Nanobody mutations against a Phycisphaerae nucleotidyltransferase

The target is a nucleotidyltransferase from Phycisphaerae, and the sequence shown may be only one domain of it. The binder is a nanobody. Structures and changes in binding alike were predicted by computation; none was measured. Residues are numbered sequentially along each chain as shown.

Target: MVKQELTTRLRTAIEHSPYRPSIKSVAVFGSHLHGTAGPDSDIDVLIDFTPEATIGLLEFIEIQEQLTAALGRKVDLLTPQSLSKYFRNQVLHEAQPVYEA

Starting nanobody: QVQLVESGGGVVQTGDSLMLSCTVSGHTFSIGAMGWFRQTPRKQREFVAAIDEDGSSTIYGNSVKGRFTVSRDNAKNMVYLRMNSLKPEDTAVYFCAVDVPQEGDDGVLRRFIYWGQGTQVTVSS

In its modelled pose, the starting design leaned on a nonpolar helical surface of the target. Binder A33 (CDR1) sat against target L57 and L58, framework F37 against L57 and F60, and framework F47 against I61. CDR3 added A97 on L57 and I113 on G56, L57 and F60. Polar contacts surrounded this patch: binder D99 hydrogen-bonded to the backbone of L57, R110 to the backbone of E52, and R111 formed a salt bridge with E59. In the framework, K43 paired with target D42 and E46 with K74. This design was the first baseline.

1. The first mutant carried L109G, R111P and F112S, all in CDR3. In the baseline, R111 touched target G56 and paired with E59, while L109 and F112 had no steady contact. Once these mutations were in the sequence, affinity was predicted to be about unchanged, and the baseline stayed. P111 lost the salt bridge but rested on T54, I55 and G56; those nonpolar contacts may have offset the lost charge pairing.

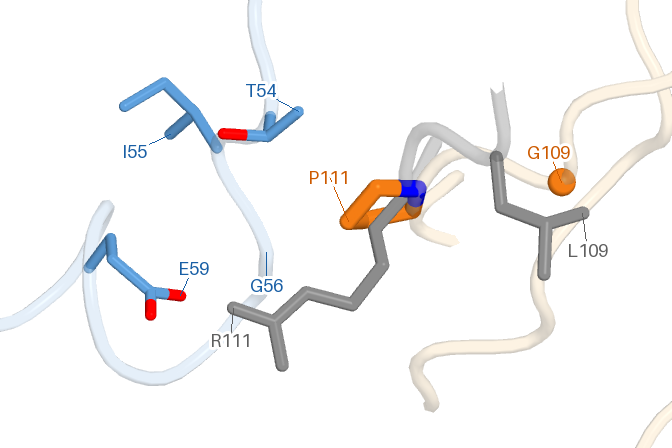
Close-up of R111P and L109G with target residues T54, I55, G56 and E59; the old side chain is gray, the new one orange and the target blue. In every panel, a dashed line is a polar contact in that particular model; a bond that most other predictions lack is treated as absent in the text.

2. The next mutant combined A97G, L109G and R110F in CDR3. A97 had touched target L57, and R110 had lain against T54 while hydrogen-bonding to the backbone of E52. Consider the three together: they were predicted to worsen binding, and the baseline stayed. G97, G109 and F110 made only marginal contacts, and the neighboring R111 lost its salt bridge with E59. Phenylalanine's side chain cannot form the hydrogen bond that arginine made, a likely part of the loss.

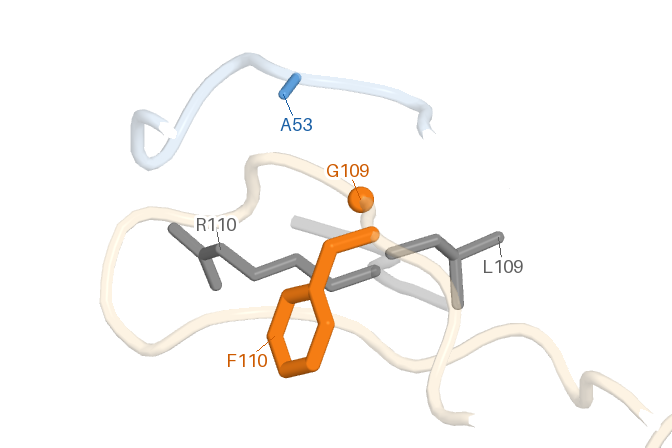
Close-up of R110F and L109G near target A53, with the old binder laid onto the new pose.

3. This mutant joined A50W in CDR2 to R110M and R111F in CDR3. A50 had made slight contact with target L58 and I61, R110 had held E52 and T54, and R111 had held G56 and E59. With these mutations installed, the binder was predicted to prove far inferior, so the baseline stayed. The model did not settle on a reliable pose, so no new contacts can be read. Losing two positive charges beside acidic residues may have contributed, as may the bulk of tryptophan.

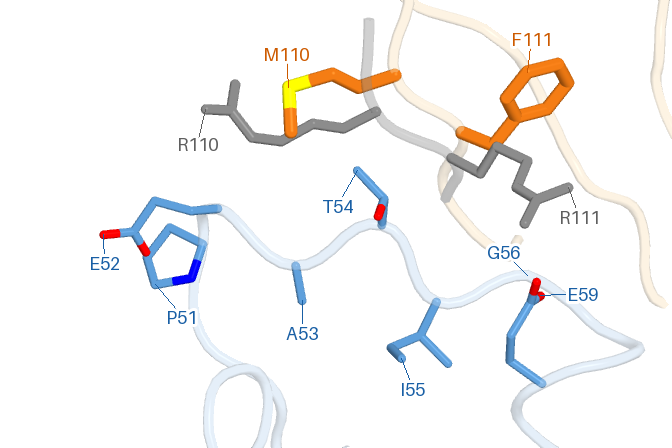
Close-up of R110M and R111F with target residues P51, E52, A53, T54, I55, G56 and E59.

4. D99Y, R110S and R111N came together in CDR3. D99 had touched target G56 and L57 and hydrogen-bonded to the L57 backbone; the two arginines had their contacts with E52, T54, G56 and E59. Predicted engagement of the target by this mutant waned, and the baseline stayed. The pose changed: Y99 still met L57, but S110 and N111 had no steady contact. These shorter side chains probably could not replace what the arginines had reached.

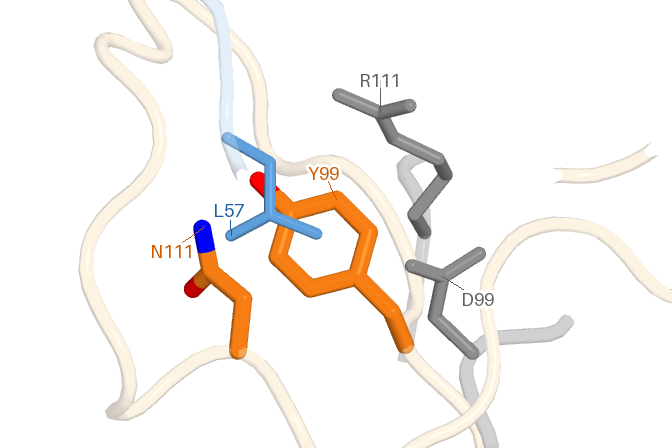
Close-up of D99Y and R111N near target L57, with the old binder laid onto the new pose.

5. The mutant here carried P101K, V108R and R111P, again in CDR3. P101 and V108 had no steady contact, while R111 touched target G56 and paired with E59. Its predicted binding was stronger than that of the baseline, so all three mutations were carried forward. P111 now rested on T54 and G56, but K101 and R108 still had no steady contact. Added positive charge near an acidic stretch of the target may have helped, though the mutations were not separated.

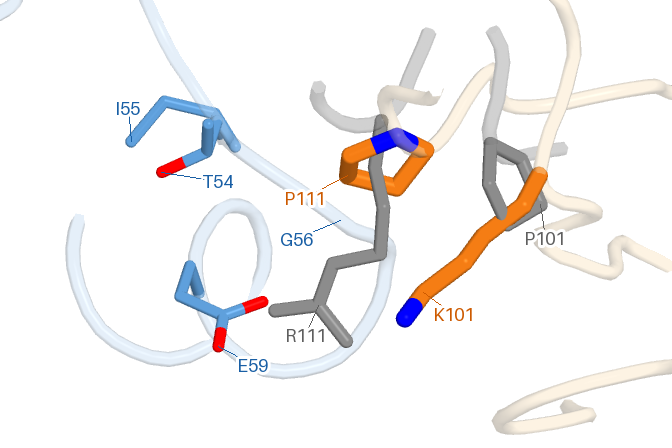
Close-up of R111P and P101K with target residues T54, I55, G56 and E59.

6. On the new baseline came M34W (CDR1), D52V (CDR2) and R110H (CDR3). M34 and D52 had only grazed target L57 and L58, respectively; R110 lay against E52 and T54 and hydrogen-bonded to the E52 backbone. Once these mutations were in the sequence, affinity was predicted to be lower, and the baseline stayed. W34 and V52 kept the same slight contacts, whereas H110 lost the hydrogen bond and only brushed E52, A53 and T54. Histidine's shorter side chain may have been a poor stand-in for arginine.

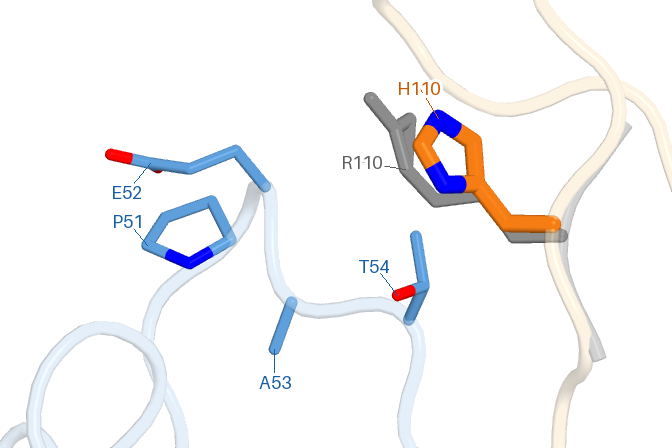
Close-up of R110H with target residues P51, E52, A53 and T54.

7. V98Y, D99A and P111I altered three CDR3 positions. V98 had slight contact with target L57, D99 held G56 and L57, and P111 rested on T54 and G56. Consider this set, which was predicted to worsen binding greatly; the baseline stayed. No dependable pose emerged, and the earlier contacts do not show which mutation was responsible.

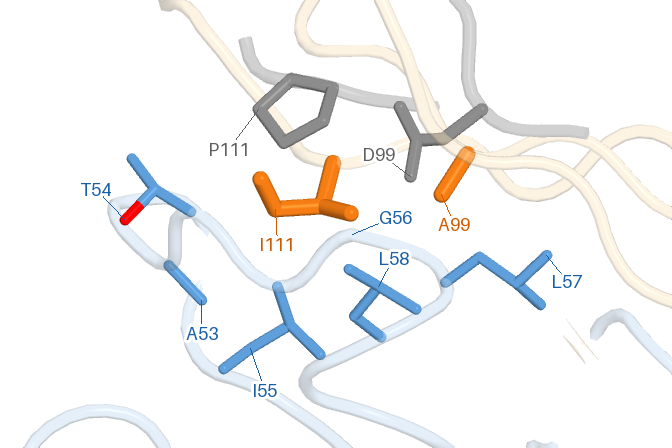
Close-up of P111I and D99A, the variant laid onto the earlier design's pose, with target residues A53, T54, I55, G56, L57 and L58.

8. V98P, D99Q and I113E followed, also in CDR3. V98 grazed target L57, D99 held G56 and the L57 backbone, and I113 sat on G56, L57 and F60. With these installed, the binder was predicted to prove far inferior, and the baseline stayed. The pose was too uncertain to read, but a negative charge in place of isoleucine, against nonpolar L57 and F60, was probably unfavorable.

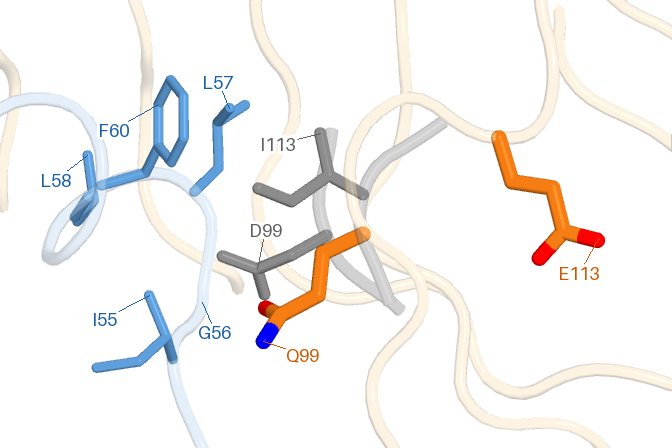
Close-up of D99Q and I113E with target residues I55, G56, L57, L58 and F60.

9. The next mutant had D52S in CDR2 with D99L and P111M in CDR3. D52 had only slight contact with target L58, D99 held G56 and L57, and P111 rested on T54 and G56. Engagement of the target by this mutant was predicted to wane sharply, and the baseline stayed. Without a trustworthy pose, the cause remains open.

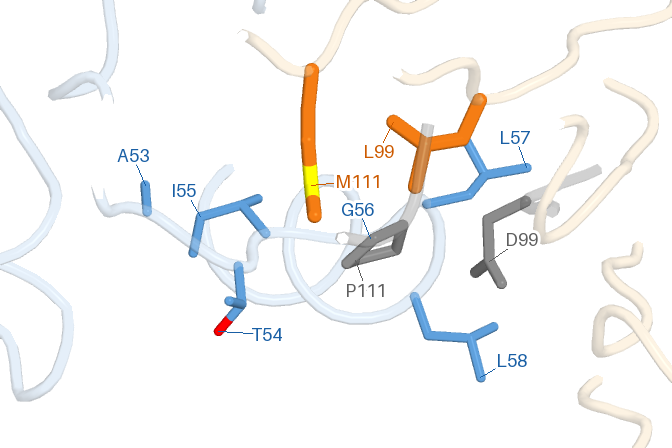
Close-up of D99L and P111M with target residues A53, T54, I55, G56, L57 and L58.

10. D52S returned with D99Q and P111L, replacing the same contacts with target L58, G56, L57 and T54. The predicted binding of this mutant was far weaker than that of the baseline, which stayed. Again the model gave no firm placement, and the contacts do not explain the size of the drop.

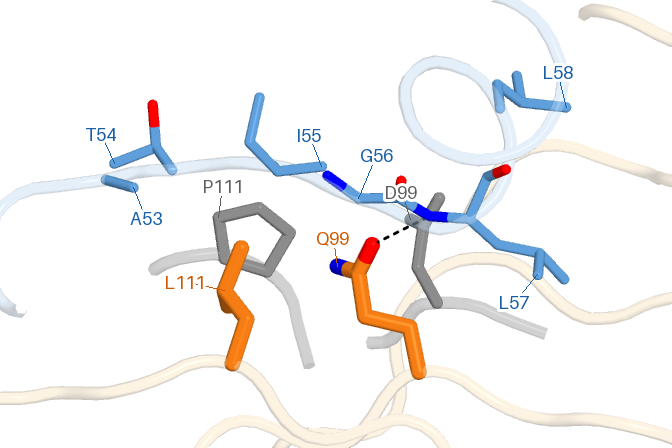
Close-up of D99Q and P111L with target residues A53, T54, I55, G56, L57 and L58.

11. D99L, F112S and I113L were combined in CDR3. D99 touched target G56 and L57 and hydrogen-bonded to the L57 backbone, F112 had no steady contact, and I113 sat on G56, L57 and F60. Once these mutations were in the sequence, affinity was predicted to be far higher, and all three were carried forward. The pose shifted. L99 covered I55, G56, L57 and F60; S112 hydrogen-bonded to Q81; L113 met F60, and its backbone hydrogen-bonded to T79 and S82. Framework R45 gained a salt bridge with D76, while E46 lost its pairing with K74. More nonpolar contact at position 99 probably helped, but the set was not dissected.

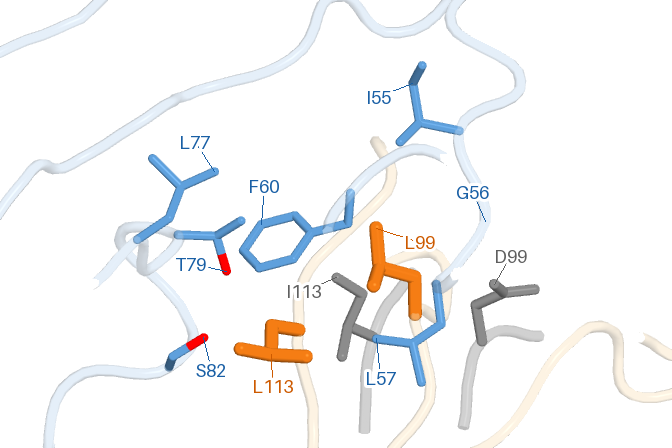
Close-up of I113L and D99L with target residues I55, G56, L57, F60, L77, T79 and S82, the old binder laid onto the new pose.

12. A33P (CDR1), A50L (CDR2) and L99R (CDR3) came next. A33 touched target L57 and L58, A50 touched L57, and L99 covered I55, G56, L57 and F60. Consider the trio, which was predicted to worsen binding greatly; the baseline stayed. The pose was unresolved. Placing arginine's charge against that nonpolar patch was a likely liability.

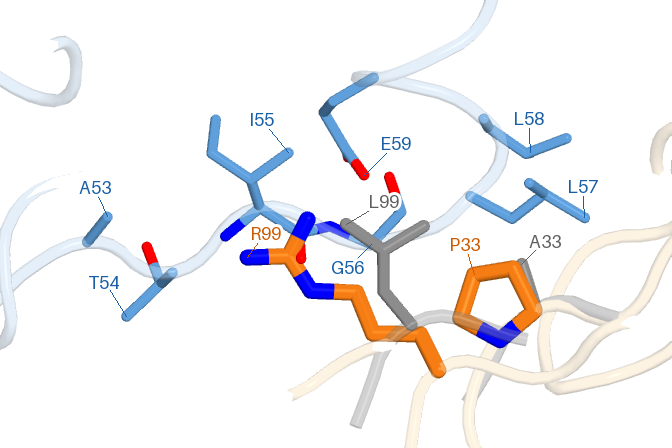
Close-up of L99R and A33P, the variant laid onto the earlier design's pose, with target residues A53, T54, I55, G56, L57, L58 and E59.

13. D52E and I59R in CDR2 were joined by L113R in CDR3. D52 touched target L58, I59 touched L58 and I61, and L113 met F60 with backbone hydrogen bonds to T79 and S82. With these installed, the binder was predicted to prove far inferior, and the baseline stayed. The pose differed: R59 paired with target E59 and R113 with E62, while E52 of the binder had no steady contact. The new salt bridges apparently did not repay the lost nonpolar contacts.

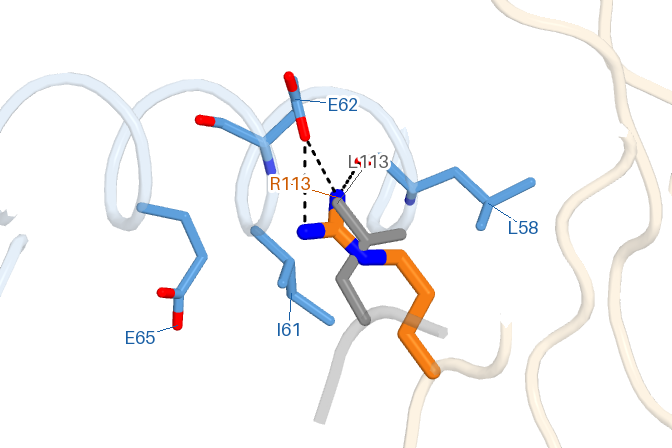
Close-up of L113R with target residues L58, I61, E62 and E65, the old binder laid onto the new pose.

14. Q102M, E103D and L113F all fell in CDR3. Q102 lay against target Q81, E103 made a backbone hydrogen bond to Q81, and L113 held F60, T79 and S82. Predicted engagement of the target by this mutant waned severely, and the baseline stayed. All three positions kept their main contacts, and F113 added L57, but A50, D52 and S112 lost theirs with L57, L58 and Q81. The larger phenylalanine may have disturbed its neighbors, though the contacts do not fully explain so large a drop.

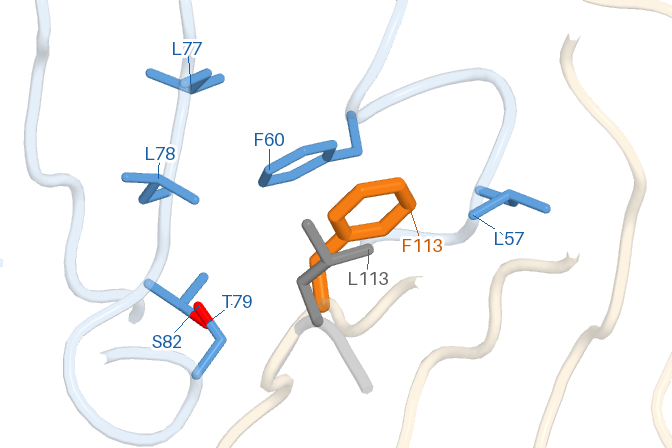
Close-up of L113F with target residues L57, F60, L77, L78, T79 and S82.

15. A50G (CDR2) accompanied L99Y and D105Q (CDR3). A50 touched target L57, L99 covered I55, G56, L57 and F60, and D105 formed a salt bridge with K24. This mutant's predicted binding was far weaker than the baseline's, and the baseline stayed. No reliable pose was found; glutamine, being neutral, could not have kept the charge pairing with K24, which may have contributed.

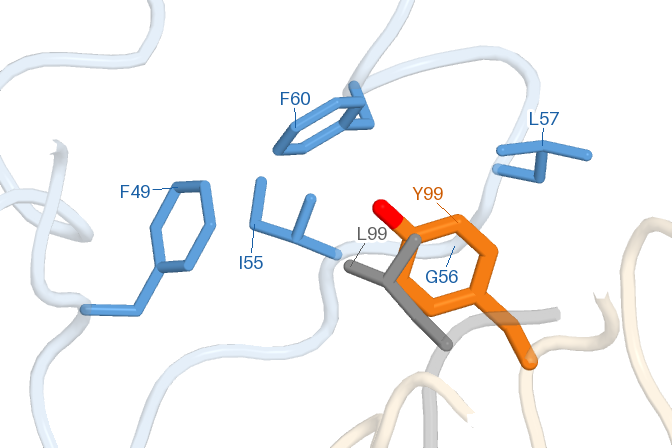
Close-up of L99Y, the variant laid onto the earlier design's pose, with target residues F49, I55, G56, L57 and F60.

16. L99G, D106E and P111L were the CDR3 mutations here. L99 covered target I55, G56, L57 and F60, D106 grazed K24 and P51, and P111 rested on F49, A53 and I55. Once they were in the sequence, affinity was predicted to be far lower, and the baseline stayed. The pose could not be trusted, but glycine has no side chain to cover the nonpolar patch, a probable part of the loss.

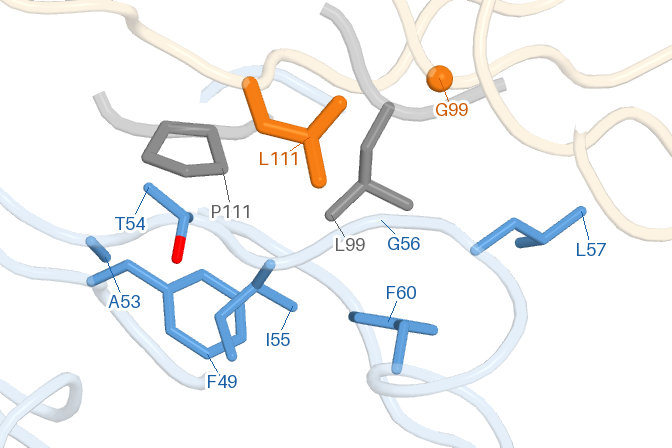
Close-up of P111L and L99G, the variant laid onto the earlier design's pose, with target residues F49, A53, T54, I55, G56, L57 and F60.

The best design overall was the mutant of paragraph 11, with D99L, P101K, V108R, R111P, F112S and I113L relative to the start. Its binding was predicted to be far stronger than the starting design's.

Final nanobody: QVQLVESGGGVVQTGDSLMLSCTVSGHTFSIGAMGWFRQTPRKQREFVAAIDEDGSSTIYGNSVKGRFTVSRDNAKNMVYLRMNSLKPEDTAVYFCAVLVKQEGDDGRLRPSLYWGQGTQVTVSS

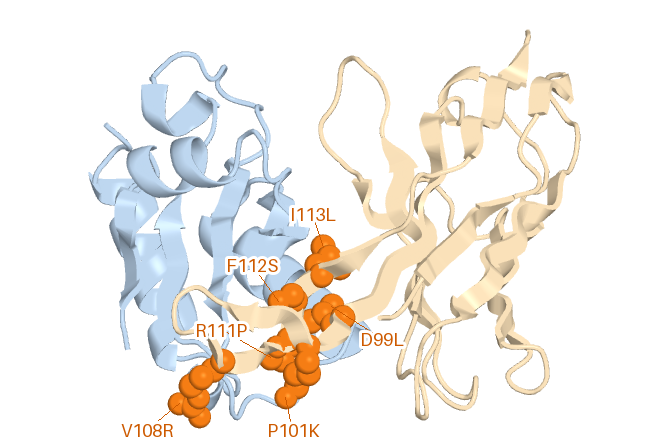
The whole final complex, with the target pale blue, the binder pale orange and the side chains that differ from the start shown as orange spheres.

What this target wants from a binder, as far as the predictions go, is a snug nonpolar center with charges matched around it. The center is target I55, G56, L57, L58, F60 and I61. The predictions favor leucine at binder position 99, where arginine, tyrosine and glycine all came with large losses, and leucine at 113, where glutamate, arginine and phenylalanine did. Leucine at 99 was not sufficient alone: it also appeared in a failed combination with D52S and P111M. Small alanine at 50 and 33 suits the close approach to L57; at 50, tryptophan, leucine and glycine all accompanied large drops.

Around the rim, the predictions favor arginine at 110, which in the final model paired with target D48 despite lying near K24; phenylalanine, methionine, serine and histidine there all came with losses. R108 paired with E52, D105 with K24 and framework R45 with D76. Proline at 111 is the safer choice over isoleucine, leucine or methionine, though those were always tested alongside a change at 99. Best avoided are charges facing the nonpolar center, extra bulk at 50 or 113, and the loss of matched charges at the rim. Because mutations came in threes, each of these lessons remains provisional.